User: The target is a DUF2680 domain-containing protein from Bacillales.

Target sequence: MKAPVKKFFLTSILMMSFTPIGYANNVIQQHANGEEGQLVYHVKYDYDAICKVLGITQDVYDQYWKEGLSIVDMAKREGIDQREIINYFVTFHYQEMQKWRKKGAMNEHHYFDLVYDLKDEITDFIERNPNKE

Starting nanobody, numbered sequentially along the chain: QVQLQESGGGLVQAGGSLRLSCAASGSISSIRSTGWYRQAPGKEREFVAAINRRGGTDYRDSVKGRFTISRDNAKNTVYLQMNSLKPEDTAVYYCAALAMYGGSVYDYWGQGTQVTVSS

Predicted starting complex, target first:
């Protein structure tokens, strides 16, 4: 794990990160001519909460994931409006970003740039499944 | 990872112009925005300008109308055109890029280039 002091939370937030089977672990490390990157924001999704929004258990989530279903596909199968899924993720990111802003890691320009792309990034995440052929 | 290399700094008389360049290499597809900050002796580093992935720009109020940020995607280079320079623009100018990897967002910095505006 290997973060400098300012990044030791990234390492200490656990490369195990408790990300369920359905998501790749967080990216790590860098080299530096200049610096290894300085951490601005890290998202760690709560898959218990995601399963609750989908109305399924983690075991069912894991089965769907192995079948190649994206989160959007799971919502469709379970009769959950995709807008509810997007709203959950937007709200989650908004709340997490405020924590990172409060501790000074994310400046105003970082924040606006991330918010500008947020819907597209969420859309990409919930539509992707690396198991899909 | 992302590496940033600034160039184009130097000494110029008030009223003159300079163009700074910031060349990016490495994991450039991960870059979401690139910008410029500056730090004068004894002062805190301050935002100057930024350009995001979709071409949107933002500027510090004191440089609006004098500075223009732009991007050449073919060269992976961001430029800061600085016109009507004033002595108070004297600073080390740093390029910074915001990049995203698998749920984490990082800020990468160049080494800086000195801009000196004499009267």
């Amino acid at each position: 794990m290997k973060a400098p002091v300012k990044k030791f939370f990234l390492t200490s937030i656990l490369m195990m990160s408790f990300t369920p089977i359905g998501y790749a672990n967080n990216v790590i490390q860098q080299h530096a001519n200049g610096e290894e990157g300085q951490l601005v924001y890290h998202v760690k999704y709560d898959y218990d909460a995601i399963c609750k929004v989908l109305g399924i258990t983690q075991d069912v989530y894991d089965q769907y994931w192995k079948e190649g279903l994206s989160i959007v596909d799971m919502a469709k199968r379970e009769g959950i409006d995709q807008r509810e899924i997007i709203n959950y993720f937007v709200t989650f990111h908004y709340q997490e970003m405020q924590k990172w802003r409060k501790k000074g890691a994310m400046n105003e320009h970082h924040y606006f740039d991330l918010v500008y792309d947020l819907k597209d990034e969420i859309t990409d995440f919930i539509e992707r499944n690396p198991n899909k052929e | 990872q992302v590496q940033l290399q600034e160039s184009g700094g130097g000494l110029v008389q008030a009223g003159g112009s300079l163009r700074l360049s910031c060349a990016a290499s490495g994991s450039i597809s991960s870059i979401r925005s690139t910008g410029w900050y500056r730090q004068a002796p004894g002062k805190e580093r301050e935002f100057v300008a930024a350009i995001n992935r979709r071409g949107g720009t933002d500027y510090r109020d004191s440089v609006k109308g004098r500075f223009t940020i732009s991007r050449d995607n073919a060269k992976n280079t961001v430029y800061l055109q600085m016109n009507s320079l004033k002595p108070e623009d004297t600073a080390v100018y740093y390029c910074a890029a915001l990049a995203m990897y698998g749920g984490s967002v990082y800020d990468y910095w160049g080494q800086g280039t000195q801009v000196t505006v004499s009267s």

Expert: All structures and binding changes discussed here are computed predictions, not laboratory measurements.

User: What happens when the binder's Ser33, in CDR1, is mutated to Tyr?

Expert: Predicted binding is far weaker. Ser33 hydrogen-bonds to the target's Asp113, whereas the mutant cannot be placed reliably on the target. The aromatic ring may simply be too large for this spot. The starting design remains the parent sequence.

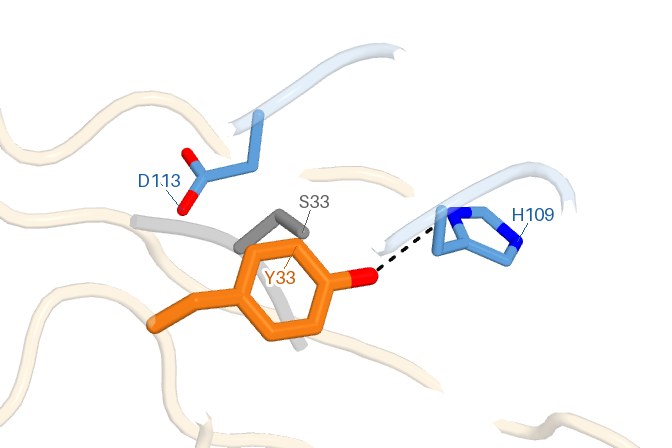
Ser33 to Tyr, with the old side chain in gray, the new one in orange, and target residues His109 and Asp113 in blue. Throughout, dashed lines are the polar contacts of just the one model drawn; the discussion ignores those that don't recur across predictions.

User: What about Asp107 to Glu, in CDR3?

Expert: This mutation is expected to help, and the mutant becomes the parent sequence. Both acids pair backbone to backbone with target Gln38, and both touch and hydrogen-bond to target His110. With the longer Glu, neither this position nor binder Leu98 rests against target Val40 any more, so the contacts do not explain the gain.

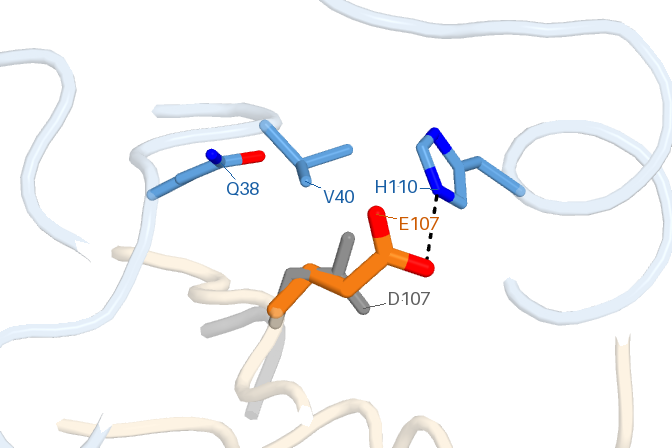
Asp107 to Glu, beside target Gln38, Val40 and His110.

User: And Gly102 to Val together with Glu107 to Leu, both in CDR3?

Expert: The double mutant is a poorer predicted binder and is set aside. Gly102 only grazes target Ile13 and His42, and Val merely brushes target Phe125. Leu107 keeps the backbone bond to target Gln38 and the packing against His110, but cannot hydrogen-bond to that histidine. Elsewhere, binder Leu98 trades target Asp113 for Val40. This mutant alone cannot show which mutation is responsible.

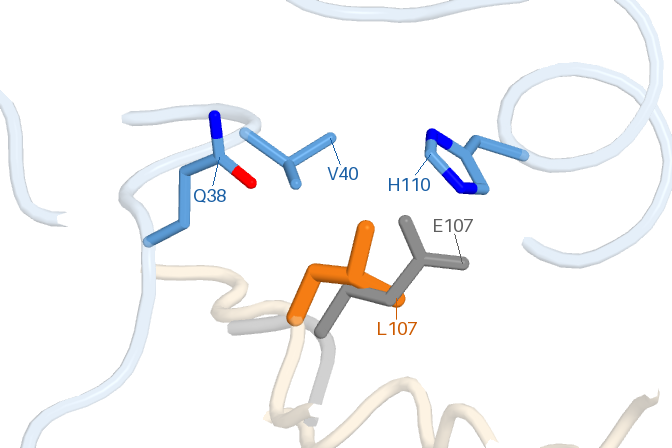
Glu107 to Leu, with target Gln38, Val40 and His110.

User: How does Arg32 to Tyr in CDR1 fare alongside Val105 to Asn in CDR3?

Expert: The pair is predicted to impair binding severely, so the parent sequence stays. Arg32 forms a salt bridge with target Glu121, while Val105 bonds to the backbone of target Val40 and Tyr41 and nestles against both and Leu114. No dependable binding arrangement emerges for the mutant. Losing the charge, putting a polar amide in a hydrophobic patch, or both could be the cause.

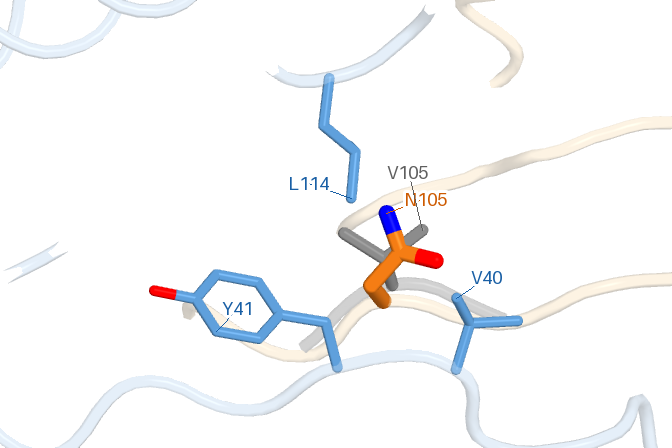
Val105 to Asn, overlaid on the parent's pose, with target Val40, Tyr41 and Leu114.

User: What of Asn52 to Val in CDR2, plus Tyr106 to Met in CDR3?

Expert: Predicted binding is about the same, and neither is kept. The binder shifts, with Val52 retaining Asn's contact with target Tyr116 and adding Phe112. Met106 lies against target Gly37, Gln38 and Leu39 just as Tyr does, which suggests that covering this stretch may not require a ring.

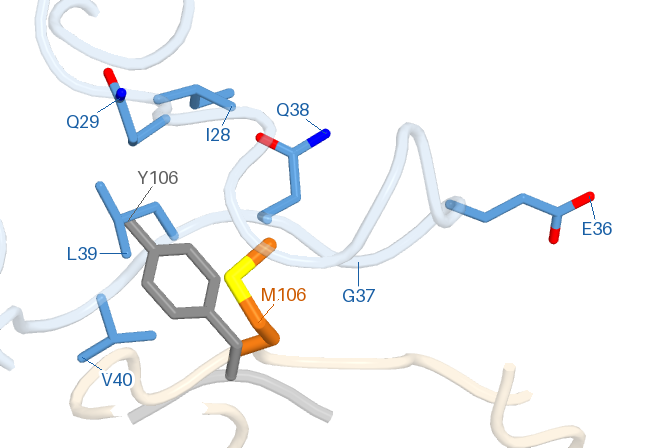
Tyr106 to Met, with target residues including Gly37, Gln38 and Leu39.

User: What does Gly102 to Leu do by itself?

Expert: It is expected to hurt and is dropped. Where Gly skims target Ile13 and His42, Leu skims only Ile13, and the binder moves. The added bulk earns no real packing. Since the mutant containing Val102 also falls behind, this part of CDR3 may need glycine's small size or backbone freedom.

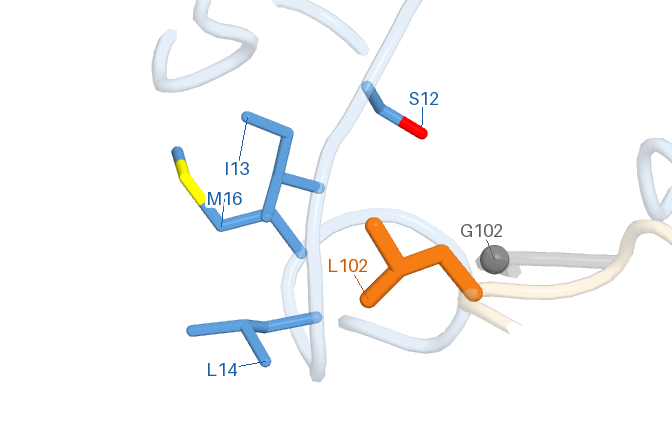
Gly102 to Leu, near target Ser12, Ile13, Leu14 and Met16.

User: And Ser104 to Thr, further along CDR3?

Expert: This leaves predicted binding essentially unchanged, so Ser stays. Thr preserves the hydrogen bond to target His42 and, in a shifted pose, also touches target Leu39. Its extra methyl group seems tolerated without being useful.

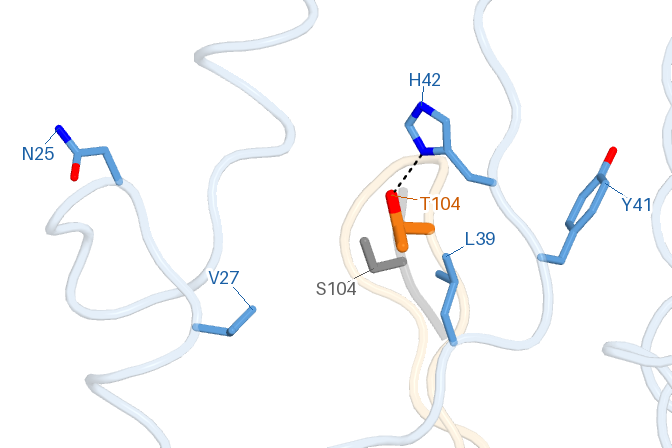
Ser104 to Thr, with target residues including Leu39, Tyr41 and His42.

User: Suppose Gly103 to Ser is combined with Glu107 to Leu in CDR3?

Expert: That gives a better predicted binder, and both mutations enter the parent sequence. Ser103 keeps glycine's backbone pairing with target Val43 and now packs against it too. Leu107 holds on to target Gln38 and His110, though without Glu's hydrogen bond to the histidine. As the binder resettles, its Leu98 exchanges target Asp113 for Val40. The added packing may contribute, but this comparison cannot divide the credit between the mutations.

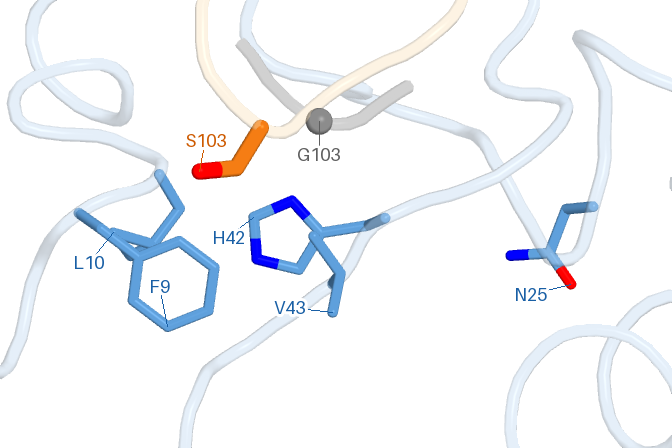
Gly103 to Ser, with target residues including His42 and Val43.

User: What about reversing a charge in CDR2, with Asp58 to Arg?

Expert: It is expected to make little difference and is not carried forward. Asp58 hydrogen-bonds to target His109. In a shifted pose, Arg does so too, and also reaches that residue's backbone, packs against target His109 and Phe112, and forms a salt bridge with Asp113. The cost of immobilizing and desolvating a long, charged side chain may offset these additions.

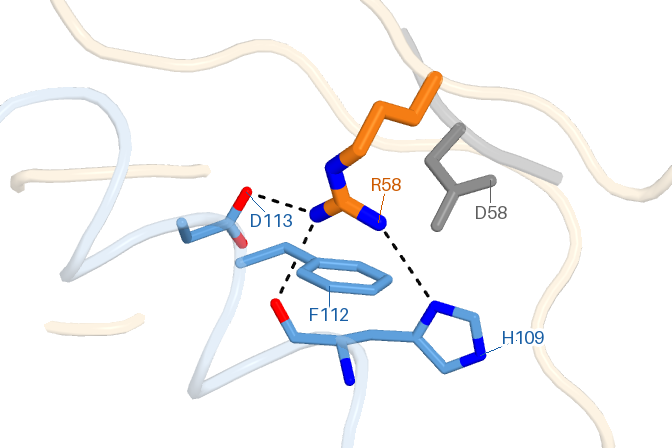
Asp58 to Arg, beside target His109, Phe112 and Asp113.

User: How does Asn52 to Thr turn out?

Expert: Predicted binding is stronger, and Thr52 joins the parent sequence. Asn leans on target Tyr116, while Thr also contacts Asp113 and hydrogen-bonds to Asp117. The pose adjusts, and the backbones of binder Arg53 and Arg54 bond to target Asp117 as well, although Arg54 gives up its salt bridges to Asp117 and Asp120. The similarly shaped Val brings no gain in its double mutant, so the hydroxyl is plausibly what matters.

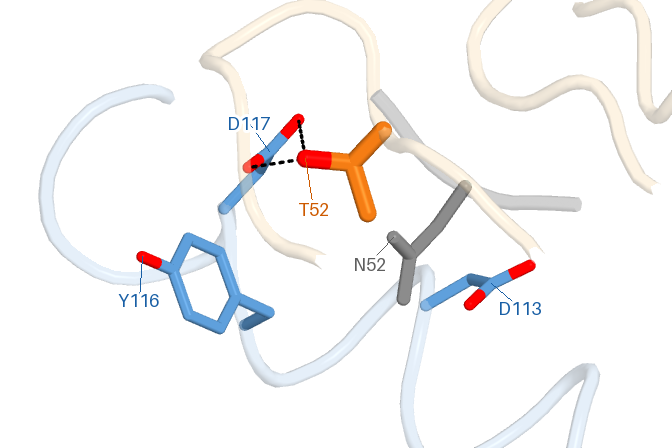
Asn52 to Thr, with target Asp113, Tyr116 and Asp117.

User: And Ser27 to Thr, in CDR1?

Expert: The mutant is a comparable predicted binder, and Ser is retained. Neither residue makes lasting contact with the target. Binder Tyr106 loses touch with target Gly34, at no apparent cost.

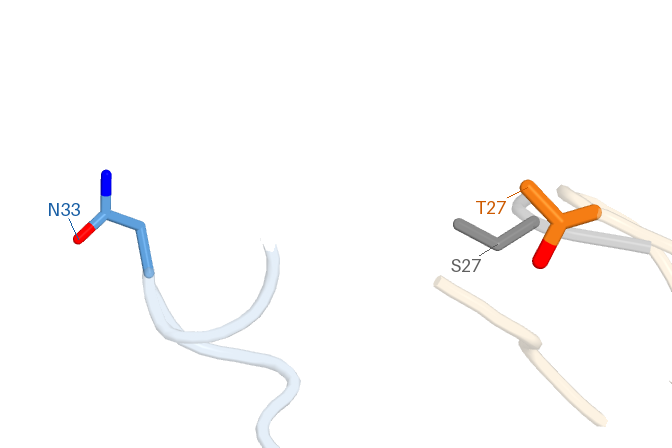
Ser27 to Thr, shown with target Asn33.

User: What comes of Ser30 to Lys in CDR1 with Ser103 to Val in CDR3?

Expert: Together they are expected to hurt a great deal, and both are discarded. Ser30 brushes target Met15, while Lys finds no stable partner. Val103 packs against target Val43 and Tyr45 but lacks Ser's backbone hydrogen bonds to His42 and Val43. The binder also moves, and its Thr52 and Arg53 lose their bonds to target Asp117. These losses in two loops could explain the drop, though neither mutation can be singled out.

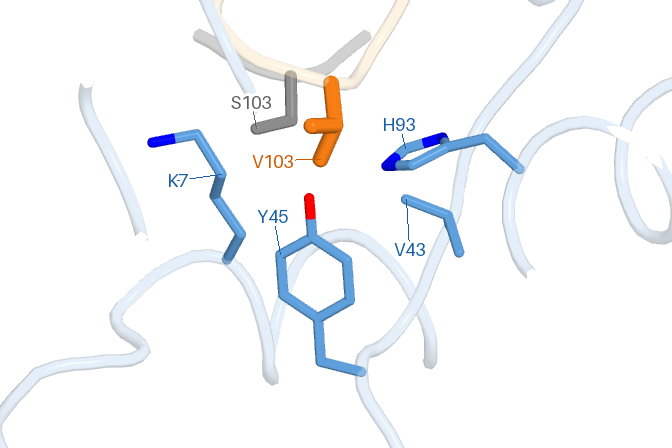
Ser103 to Val, with the parent overlaid on the mutant's pose, near target Lys7, Val43, Tyr45 and His93.

User: What about Ser33 to Asn?

Expert: It is predicted to impair binding, so Ser33 stays. Like Ser, Asn touches and hydrogen-bonds to target Asp113. However, the pose changes, separating binder Met100 from target Ser17 and Phe18, and binder Tyr106 from target Gly34. Taken with the Tyr mutant, this suggests limited room at position 33.

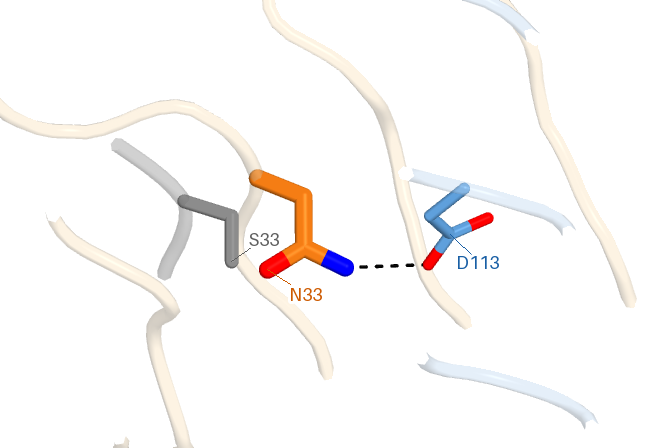
Ser33 to Asn, beside target Asp113.

User: How does Leu98 to Ile, in CDR3, compare?

Expert: Predicted binding is weaker, and Leu is kept. Both isomers sit against target His110 and Leu114, but the mutant lacks the bond from binder Arg53's backbone to target Asp117. Ile branches closer to the backbone and may fit less comfortably, though its own contacts show no such difference.

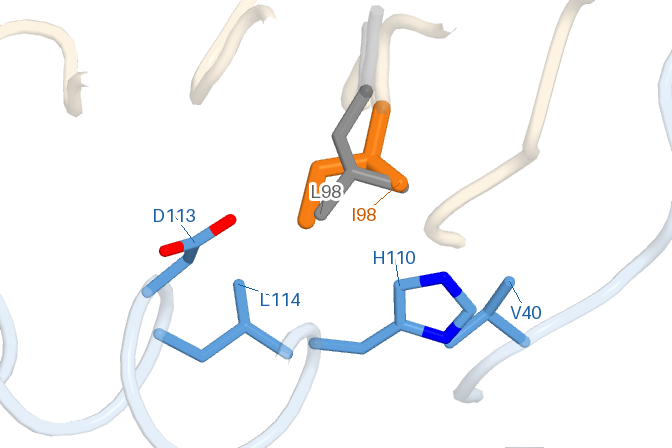
Leu98 to Ile, among target Val40, His110, Asp113 and Leu114.

User: And Leu107 to Glu, which restores an earlier residue?

Expert: This mutant is a much poorer predicted binder, so Leu107 remains. Both residues pair with the backbone of target Gln38, but Leu here packs against Gln38, whereas Glu contacts and hydrogen-bonds to target His110. The binder shifts, and its Arg53, Leu98 and Met100 lose contacts with target Asp117, Leu114 and Ser17, respectively. Although Glu outperforms Asp earlier, this single mutation shows that Leu is favored with Thr52 and Ser103 present, perhaps because it suits the overall pose better.

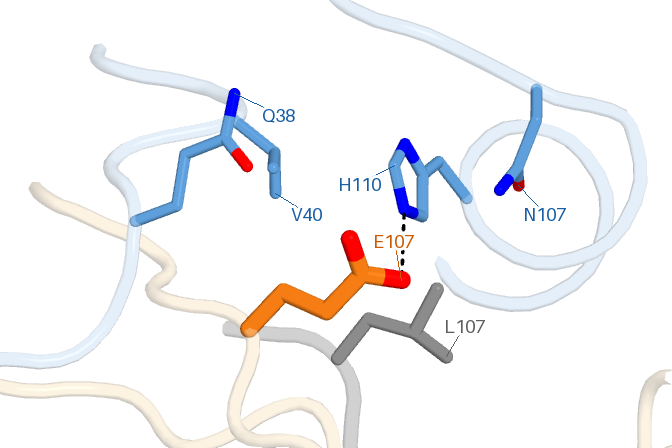
Leu107 to Glu, with target Gln38, Val40, Asn107 and His110.

User: What does Gly56 to Ile do in CDR2?

Expert: It is expected to hurt, and the parent sequence stands. Ile presses against target Tyr116, which Gly scarcely reaches. In the altered pose, binder Arg54 regains salt bridges to target Asp117 and Asp120, but binder Thr52 leaves target Tyr116, and both Thr52 and Arg53 lose their hydrogen bonds to target Asp117. The bulk probably displaces a more useful arrangement.

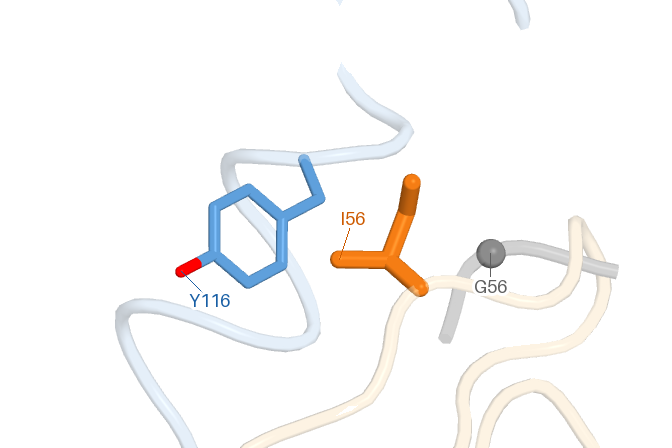
Gly56 to Ile, beside target Tyr116.

User: And Ser29 to Asp, in CDR1?

Expert: Predicted binding holds roughly level, and the mutation is not adopted. Ser only grazes target Met15, and Asp has no consistent contact. The binder shifts, its Met100 leaving target Ser17 and Phe18 and its Tyr106 leaving target Gly34. The Asn33 mutant loses these same contacts, so they alone probably do not explain its decline.

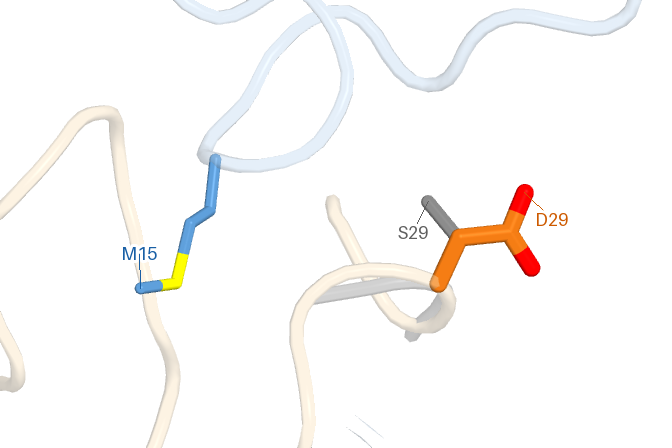
Ser29 to Asp, shown with target Met15.

User: Which design comes out best, and what does this target want from a binder?

Expert: The best design carries Asn52 to Thr, Gly103 to Ser and Asp107 to Leu, and its predicted binding is far stronger than the starting nanobody's.

Final sequence: QVQLQESGGGLVQAGGSLRLSCAASGSISSIRSTGWYRQAPGKEREFVAAITRRGGTDYRDSVKGRFTISRDNAKNTVYLQMNSLKPEDTAVYYCAALAMYGSSVYLYWGQGTQVTVSS

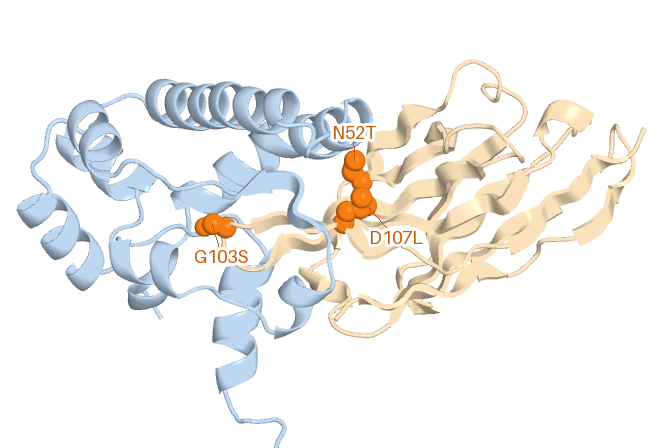
The final complex, with the target in pale blue, the binder in pale orange, and side chains that differ from the start as orange spheres.

The predictions favor a CDR3 that runs along the target's strand, with binder residues 103, 105 and 107 bonding to the backbone between target Gln38 and Val43. The preferred design has a small Ser at 103 and hydrophobic side chains at Leu98, Val105 and Leu107. Position 104 accepts Ser or Thr for its bond to target His42, and 106 appears to tolerate Met as well as Tyr.

Against the target's acidic helix, the predictions favor small hydroxyl-bearing residues: binder Ser33 for target Asp113, and binder Thr52 for target Asp117. Nearby, binder Arg53 and Arg54 supply positive charge for target Glu121, with Arg54 also reaching Asp124.

The changes to avoid are added bulk at binder positions 33, 56 and 102, Ile at 98, and a return to an acid at 107. Tyr32 with Asn105, and Lys30 with Val103, are strongly disfavored as pairs. Overall, the predictions favor preserving the strand pairing and the hydrogen bonds around target Asp117 over simply adding contacts or salt bridges.